The target was the C4-type zinc ribbon domain-containing protein from a candidate division WOR-3 bacterium.

Target sequence, possibly a single domain of that protein: MNPTLELLRALEEFDMIIRDLQRPDYKKLGFAMGKNVVLFLKSVEEEREKIRKKIDKNLLAEYDRIKKRYGERVVVQVVKDFCGGCYVKLPSGIAARCQNEILTCPHCGRFLYRIK

Starting nanobody (VHH), numbered sequentially along the chain: EVQLLESGGGLVQAGDSLRLSCAASGRTISNNPMGWFRQAPGKEREFVAAISHDGRDTYYADSVKGRFTISRDNAKNTVYLQMNSLKPEDTAIYYCAARNTYLIGMPWRADMYDYWGQGTQVTVSS

A model of the two together, with the target as the first chain:
Amino acid sequence: MNPTLELLRALEEFDMIIRDLQRPDYKKLGFAMGKNVVLFLKSVEEEREKIRKKIDKNLLAEYDRIKKRYGERVVVQVVKDFCGGCYVKLPSGIAARCQNEILTCPHCGRFLYRIK
Amino acid sequence: EVQLLESGGGLVQAGDSLRLSCAASGRTISNNPMGWFRQAPGKEREFVAAISHDGRDTYYADSVKGRFTISRDNAKNTVYLQMNSLKPEDTAIYYCAARNTYLIGMPWRADMYDYWGQGTQVTVSS
């Protein structure tokens, strides 16, 4: 997998953890943040910033644009030539090149990756 | 900063062909996907065509597919729109646009483009 795609996947994983720990309904259910959870959140935010500094600024800007549009599932797997985010079949040229190139879904704009 | 300047518009008859050019200045666009949009009087701006930074991927609105061809010459820092079999419905101001990244996802969305030209008028009479 392309190293930059690995960074983008890690970035989204951290963004999801932060979002989940800050959900209003999580707080409404009476779950109090313990000392360990506060330290964990701080550590995740620090690692997120380190990852963002390693990513090309124009790619990061595109990631942020797509995240603002959808909130989640910004970096998705290609499954049998389908986009794992919007489930539309990818053009064959895009699907074949995802292994070696950083590409986005023409239909939804999400970043595409393949395992292997 | 990049500045885009469209040219090649004009008045033509239905069935004619016309080639639009979009010259970029300020910096090279060899790493930037490019698009053509158009806006007819009283209508919203609509997608026409887009091309990846290296020319390998092209996208067209259904209304122009088979008639229009987008191409680029990165050595000349220029993008083209060849318009064949023109119809009165193709009458519009045509805008060239560029993305600030090499990614081309959602090529039909105008809000994915960061730089815009001033436009060139194309008028197709019956």

All structures and binding effects described here were predicted by computation, and none was measured in a laboratory.

The first mutant carried M106P, in the binder's CDR3. The methionine had packed against target R69, C108 and G109, and its backbone had formed a hydrogen bond with that of target P106. Given M106P, the mutant was expected to fall far short of the starting design in binding the target. It could not be placed on the target with confidence. Proline lacks both an amide hydrogen and the reach of methionine, so it may have compromised backbone pairing and packing together.

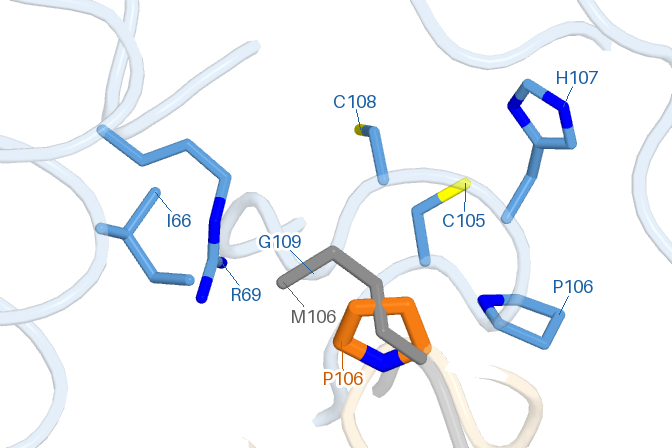
Binder edit M106P near target R69, P106, C108 and G109, with the old side chain in gray, the new one in orange and target residues in blue. These views use one predicted model apiece and draw its polar contacts as dashes; some don't hold up in repeat predictions, and the text doesn't count them.

G105F altered the adjacent CDR3 glycine, whose backbone had been hydrogen-bonded to target T104. This mutant was predicted to bind far worse and was dropped. No reliable pose emerged, which suggested that the loop lay too close to the target to admit a ring, or needed a conformation that glycine adopts most easily.

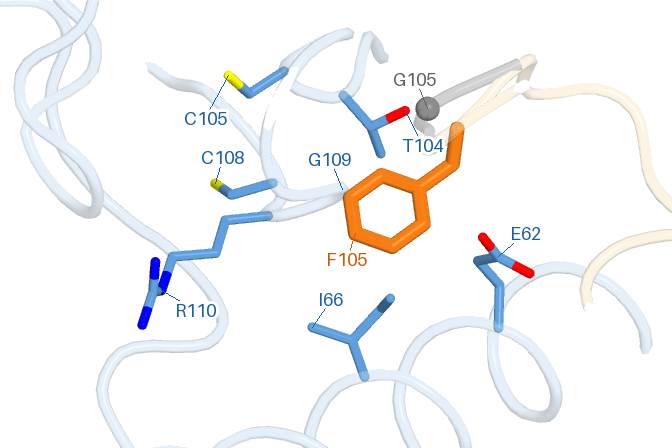
Binder edit G105F, laid onto the earlier design's pose, near target E62, T104, C105 and G109.

T101S removed a methyl group from a CDR3 threonine that had only grazed target N58, L59 and E62. The modelled interaction was essentially undisturbed, and the starting design remained the current lead. Serine still brushed N58 and E62, although binder N100 lost its backbone hydrogen bond to N58. Neither the methyl group nor that bond appeared to contribute much.

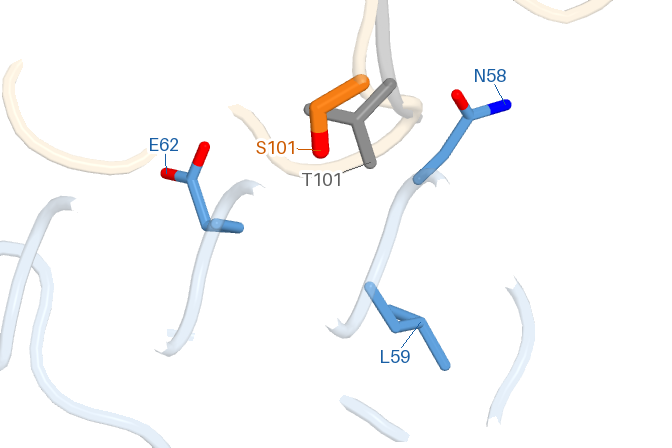
Binder edit T101S beside target N58, L59 and E62.

I104Y placed an aromatic ring at a CDR3 position where isoleucine had made marginal contact with target T104. For this edit, the model expected binding to fall. Tyrosine merely skimmed target T104 and P106, while binder R56 lost its salt bridge to target E101 and binder Y102 its packing on target L59. The larger residue may have shifted the binder without gaining a useful contact of its own.

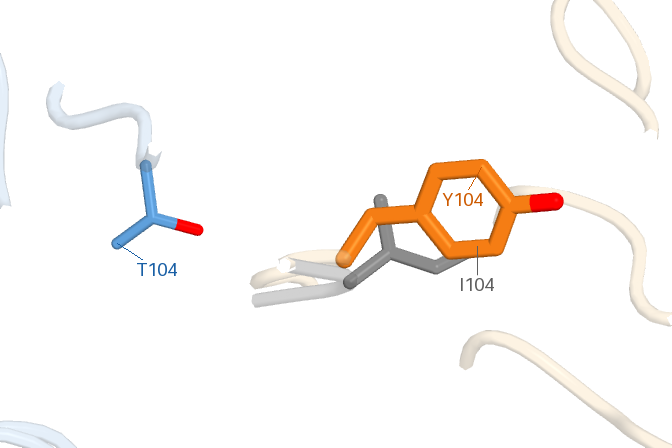
Binder edit I104Y beside target T104.

M106Y returned to the binder methionine that lay against target R69, C108 and G109 and paired with the backbone of target P106. Once tyrosine was in the sequence, predicted affinity was far lower. The model found no dependable arrangement of the two chains. Because tyrosine keeps its amide hydrogen, loss of that donor could not explain both edits at this position; more probably, the site suited a slender, flexible side chain.

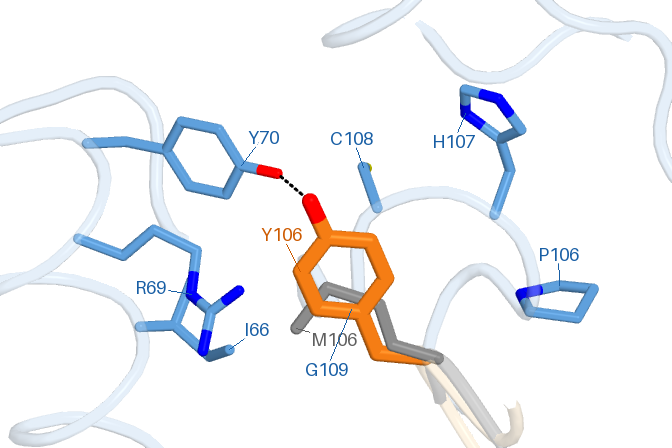
Binder edit M106Y among target I66, R69, Y70, P106 and C108.

M112L exchanged another CDR3 methionine, which had rested on target R65 and hydrogen-bonded to it through its backbone. According to the model, the edit weakened the interface. Leucine kept the packing but not the bond. Binder N100 also lost its bond to target N58, and binder Y102 and L103 lost their packing on target L59 and L103, respectively. A branched hydrocarbon offered nothing to the arginine's charge and may have unsettled the rest of the loop.

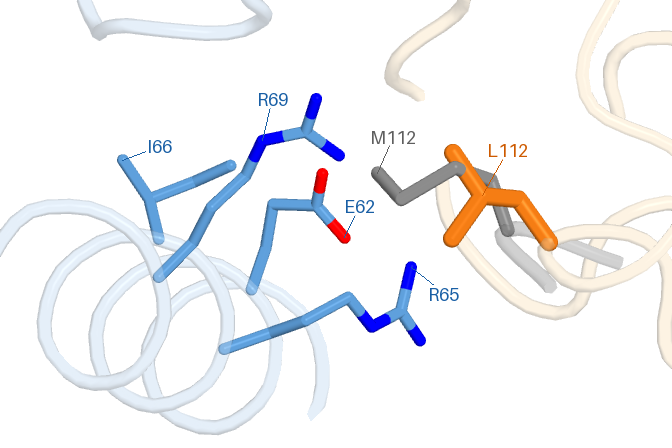
Binder edit M112L near target E62, R65, I66 and R69.

W108Y changed the CDR3 tryptophan that had lain against target P106 and H107. Given this edit, the mutant was expected to surpass the starting design in binding, and it became the current lead. Tyrosine gave up the packing on P106 but formed a hydrogen bond to the backbone of H107. Its hydroxyl, held at the tip of a smaller ring, seemed well placed to meet the main chain of this target loop.

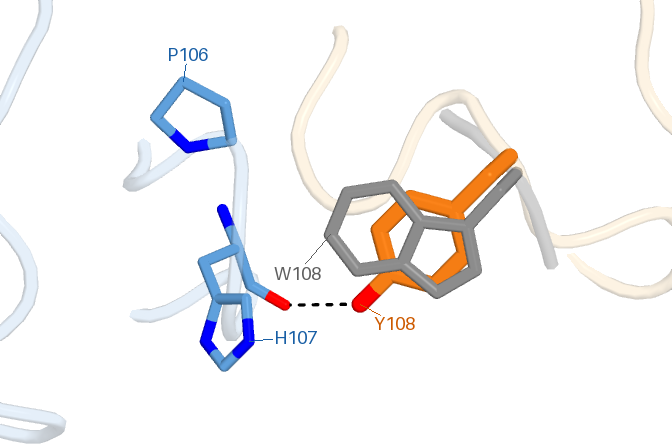
Binder edit W108Y beside target P106 and H107.

M106P was then made in the W108Y background, where the binder methionine still contacted target R69, C108 and G109 and bonded to the backbone of target P106. The mutant was computed to bind far worse than the current lead and was discarded. Again no trustworthy pose was obtained, so the tyrosine evidently did not compensate for a short, rigid residue at binder position 106.

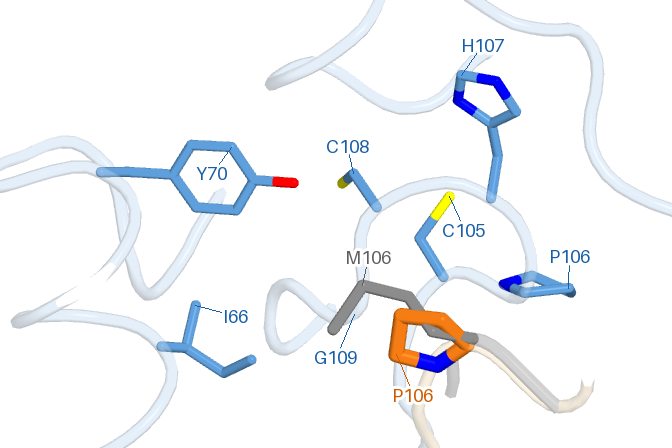
Binder edit M106P, laid onto the earlier design's pose, near target P106, H107, C108 and G109.

G105N gave a polar side chain to the binder glycine whose backbone bonded to target T104. Owing to this edit, the predicted interaction was severely undermined. Yet asparagine hydrogen-bonded to target E62 and to the backbone of target G109, on which it also packed. Binder I104 gained a backbone bond to T104, and binder R99 formed a salt bridge with E62 while approaching the like-charged target R65. Against these gains, the glycine's bond was gone and binder M106 left target R69. The contacts did not explain so large a decline, although a side chain here may have strained the loop.

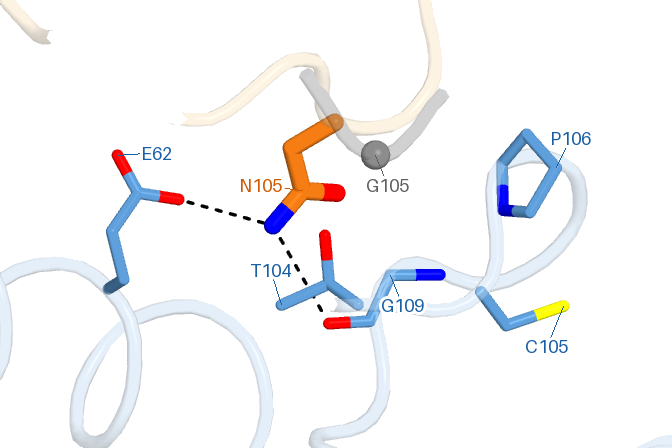
Binder edit G105N near target E62, T104 and G109.

D111T removed a negative charge from CDR3, at an aspartate that had only lightly touched target R65. For D111T, the model expected binding to fall. Threonine made the same faint contact, leaving the result without an evident structural cause. The aspartate may have attracted the arginine from a distance or helped to shape the binder's own loop.

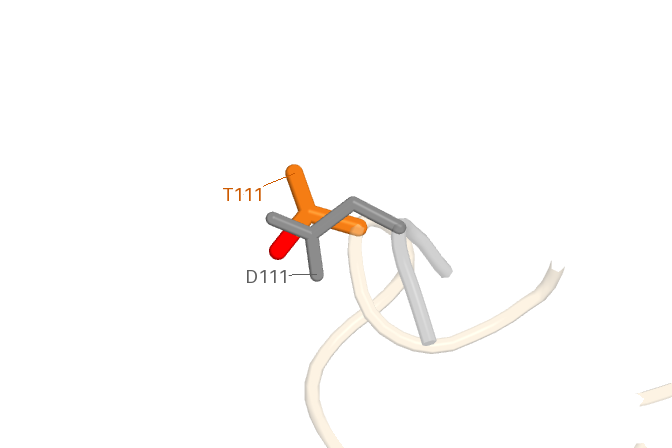
Binder edit D111T, with no target residue close enough to be drawn.

Y59F deleted the hydroxyl from a CDR2 tyrosine that had packed against target P106. With phenylalanine in the sequence, predicted affinity was about the same, and the current lead was retained. The new ring lay on the same proline. Aromatic faces pack well against proline, and the ring alone appeared to account for this contact.

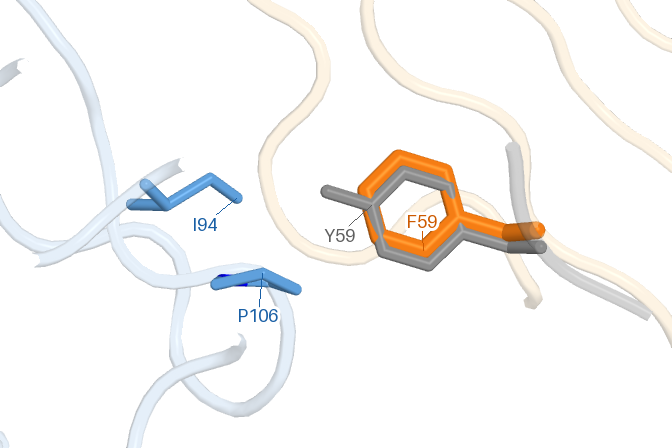
Binder edit Y59F beside target I94 and P106.

L103K introduced a charge at the CDR3 leucine that had nestled among target L59, E62, I102, T104 and F111. The model indicated that the edit greatly weakened the interface. The pose became too uncertain for contacts to be assigned. Although E62 offered a possible partner, the patch was largely nonpolar, and burying a lysine there probably cost more than any pairing could repay.

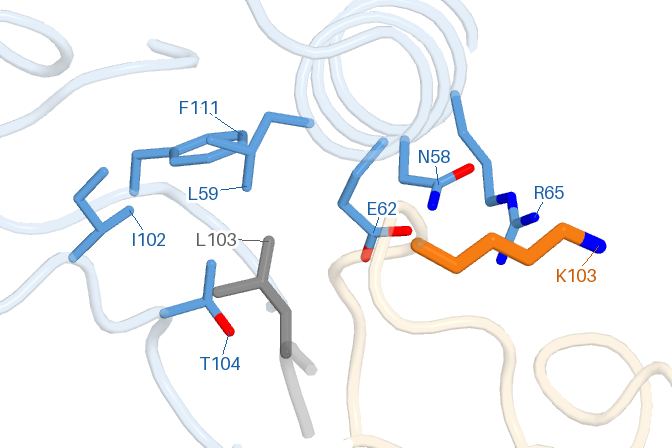
Binder edit L103K, laid onto the earlier design's pose, among target L59, E62, I102, T104 and F111.

M112E placed an acid at the CDR3 methionine which, in the current lead, simply packed on target R65. Given M112E, the mutant was expected to bind more strongly, and W108Y/M112E became the current lead. Glutamate formed a salt bridge with R65, despite lying near the like-charged target E62. Binder R99 in turn paired with E62, close to R65, and binder M106 gained packing on target H107. The backbone bonds from binder G105 to target T104 and from binder M106 to target P106 were lost. Complementary charges across this target helix probably outweighed those losses, and would explain why glutamate achieved what leucine had not.

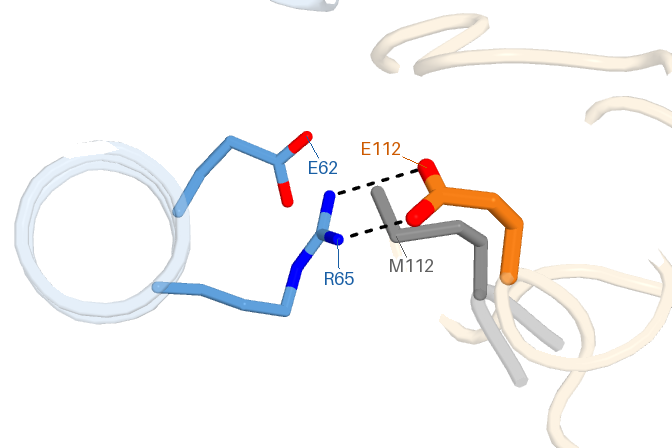
Binder edit M112E beside target E62 and R65.

Y102F took the hydroxyl from the CDR3 tyrosine that rested on target L59. The mutant showed no real gain or loss in predicted binding and was not carried forward. Phenylalanine packed on both L59 and target I102. Either ring appeared adequate for this nonpolar surface, and the added contact brought no evident benefit.

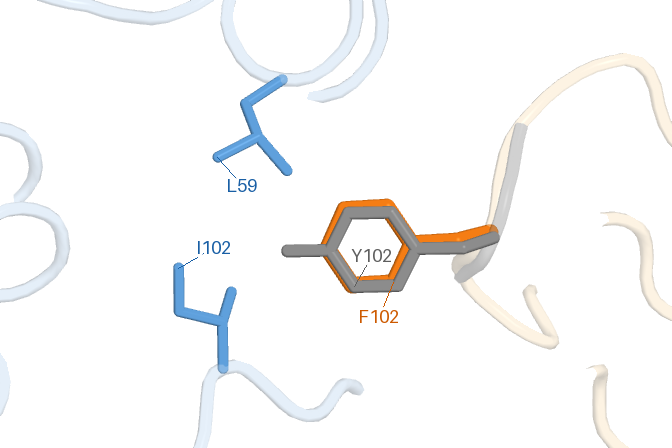
Binder edit Y102F beside target L59 and I102.

Y108W restored the original residue in place of the binder tyrosine, which now both packed on target H107 and hydrogen-bonded to its backbone. As a result of this reversion, the modelled interaction was weakened. Tryptophan again lay against target P106 and H107 but made no such bond. The preference for tyrosine thus held with either methionine or glutamate at binder position 112, supporting a role for its hydroxyl.

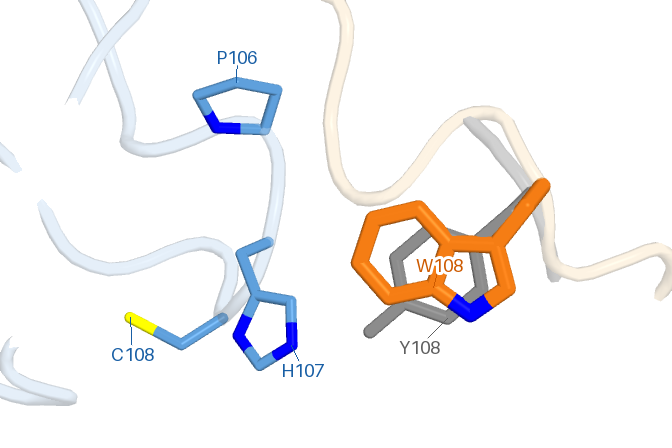
Binder edit Y108W near target P106, H107 and C108.

G105L revisited the binder glycine, which in the current lead made only glancing contact with target E62, T104, C105 and P106. For this edit, the model expected binding to fall steeply. Leucine packed on target T104 and G109, but to no advantage. Aromatic, polar and aliphatic replacements had now all fared poorly, here even though the bond to T104 was already absent. Glycine's value therefore seemed to lie in its small size or backbone freedom.

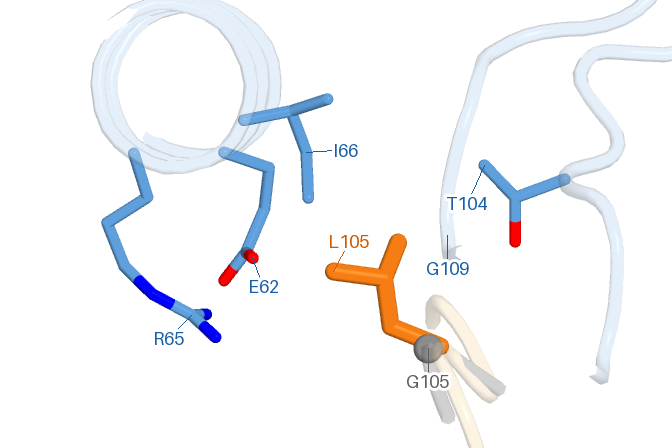
Binder edit G105L near target E62, T104 and G109.

R99S shortened the CDR3 arginine that formed a salt bridge with target E62 and lay close to target R65. Once serine occupied this position, predicted affinity was far lower. No convincing complex was modelled. Removing the salt bridge may also have left binder E112 facing target E62 without a positive charge to offset their repulsion.

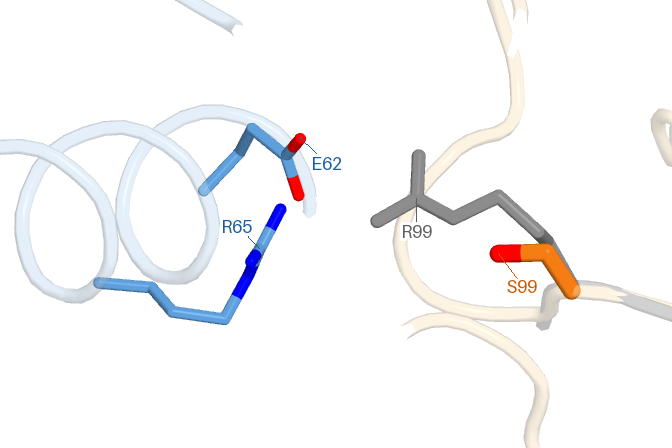
Binder edit R99S, laid onto the earlier design's pose, beside target E62 and R65.

Y108T substituted a short hydroxyl-bearing residue for the binder tyrosine that packed on target H107 and bonded to its backbone. The model indicated that this edit weakened the interface drastically. The binder's position could no longer be assigned with confidence. A hydroxyl alone was apparently insufficient without the ring that gave it reach and supplied packing.

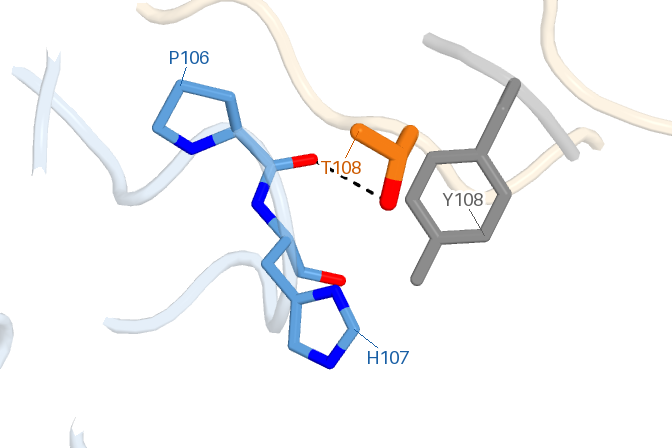
Binder edit Y108T beside target P106 and H107.

The best design overall was W108Y/M112E. It was predicted to bind far better than the starting nanobody, although its modelled interface was only moderately confident.

Final sequence: EVQLLESGGGLVQAGDSLRLSCAASGRTISNNPMGWFRQAPGKEREFVAAISHDGRDTYYADSVKGRFTISRDNAKNTVYLQMNSLKPEDTAIYYCAARNTYLIGMPYRADEYDYWGQGTQVTVSS

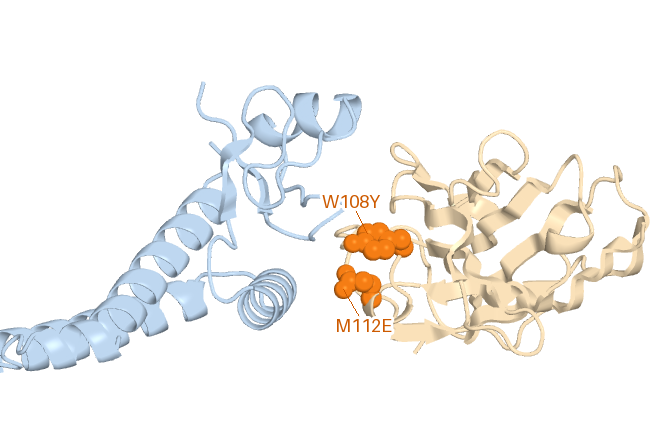
The whole final complex, with the target in pale blue, the binder in pale orange and the side chains that differ from the start as orange spheres.

Taken together, the predictions favored a binder whose CDR3 matched three features of the target. At the helix bearing target E62 and R65, they favored complementary charges, supplied by binder R99 and E112, with the acidic D111 retained nearby. At the largely nonpolar patch around target L59, I102 and F111, they favored leucine at binder position 103, flanked by either aromatic ring at 102. Along the target loop from P106 to C108, they favored a flexible methionine at binder position 106 and a tyrosine at 108, able to reach the backbone of H107. In CDR2, tyrosine or phenylalanine at position 59 served equally against target P106, while binder R56 and D57 formed salt bridges with target E101 and R97 that were never tested by direct edits.

The predictions disfavored every side chain tried in place of binder G105, even those that added contacts. They also argued against lysine at binder position 103, tyrosine at 104, proline or tyrosine at 106, leucine at 112, and short polar residues at 99, 108 or 111.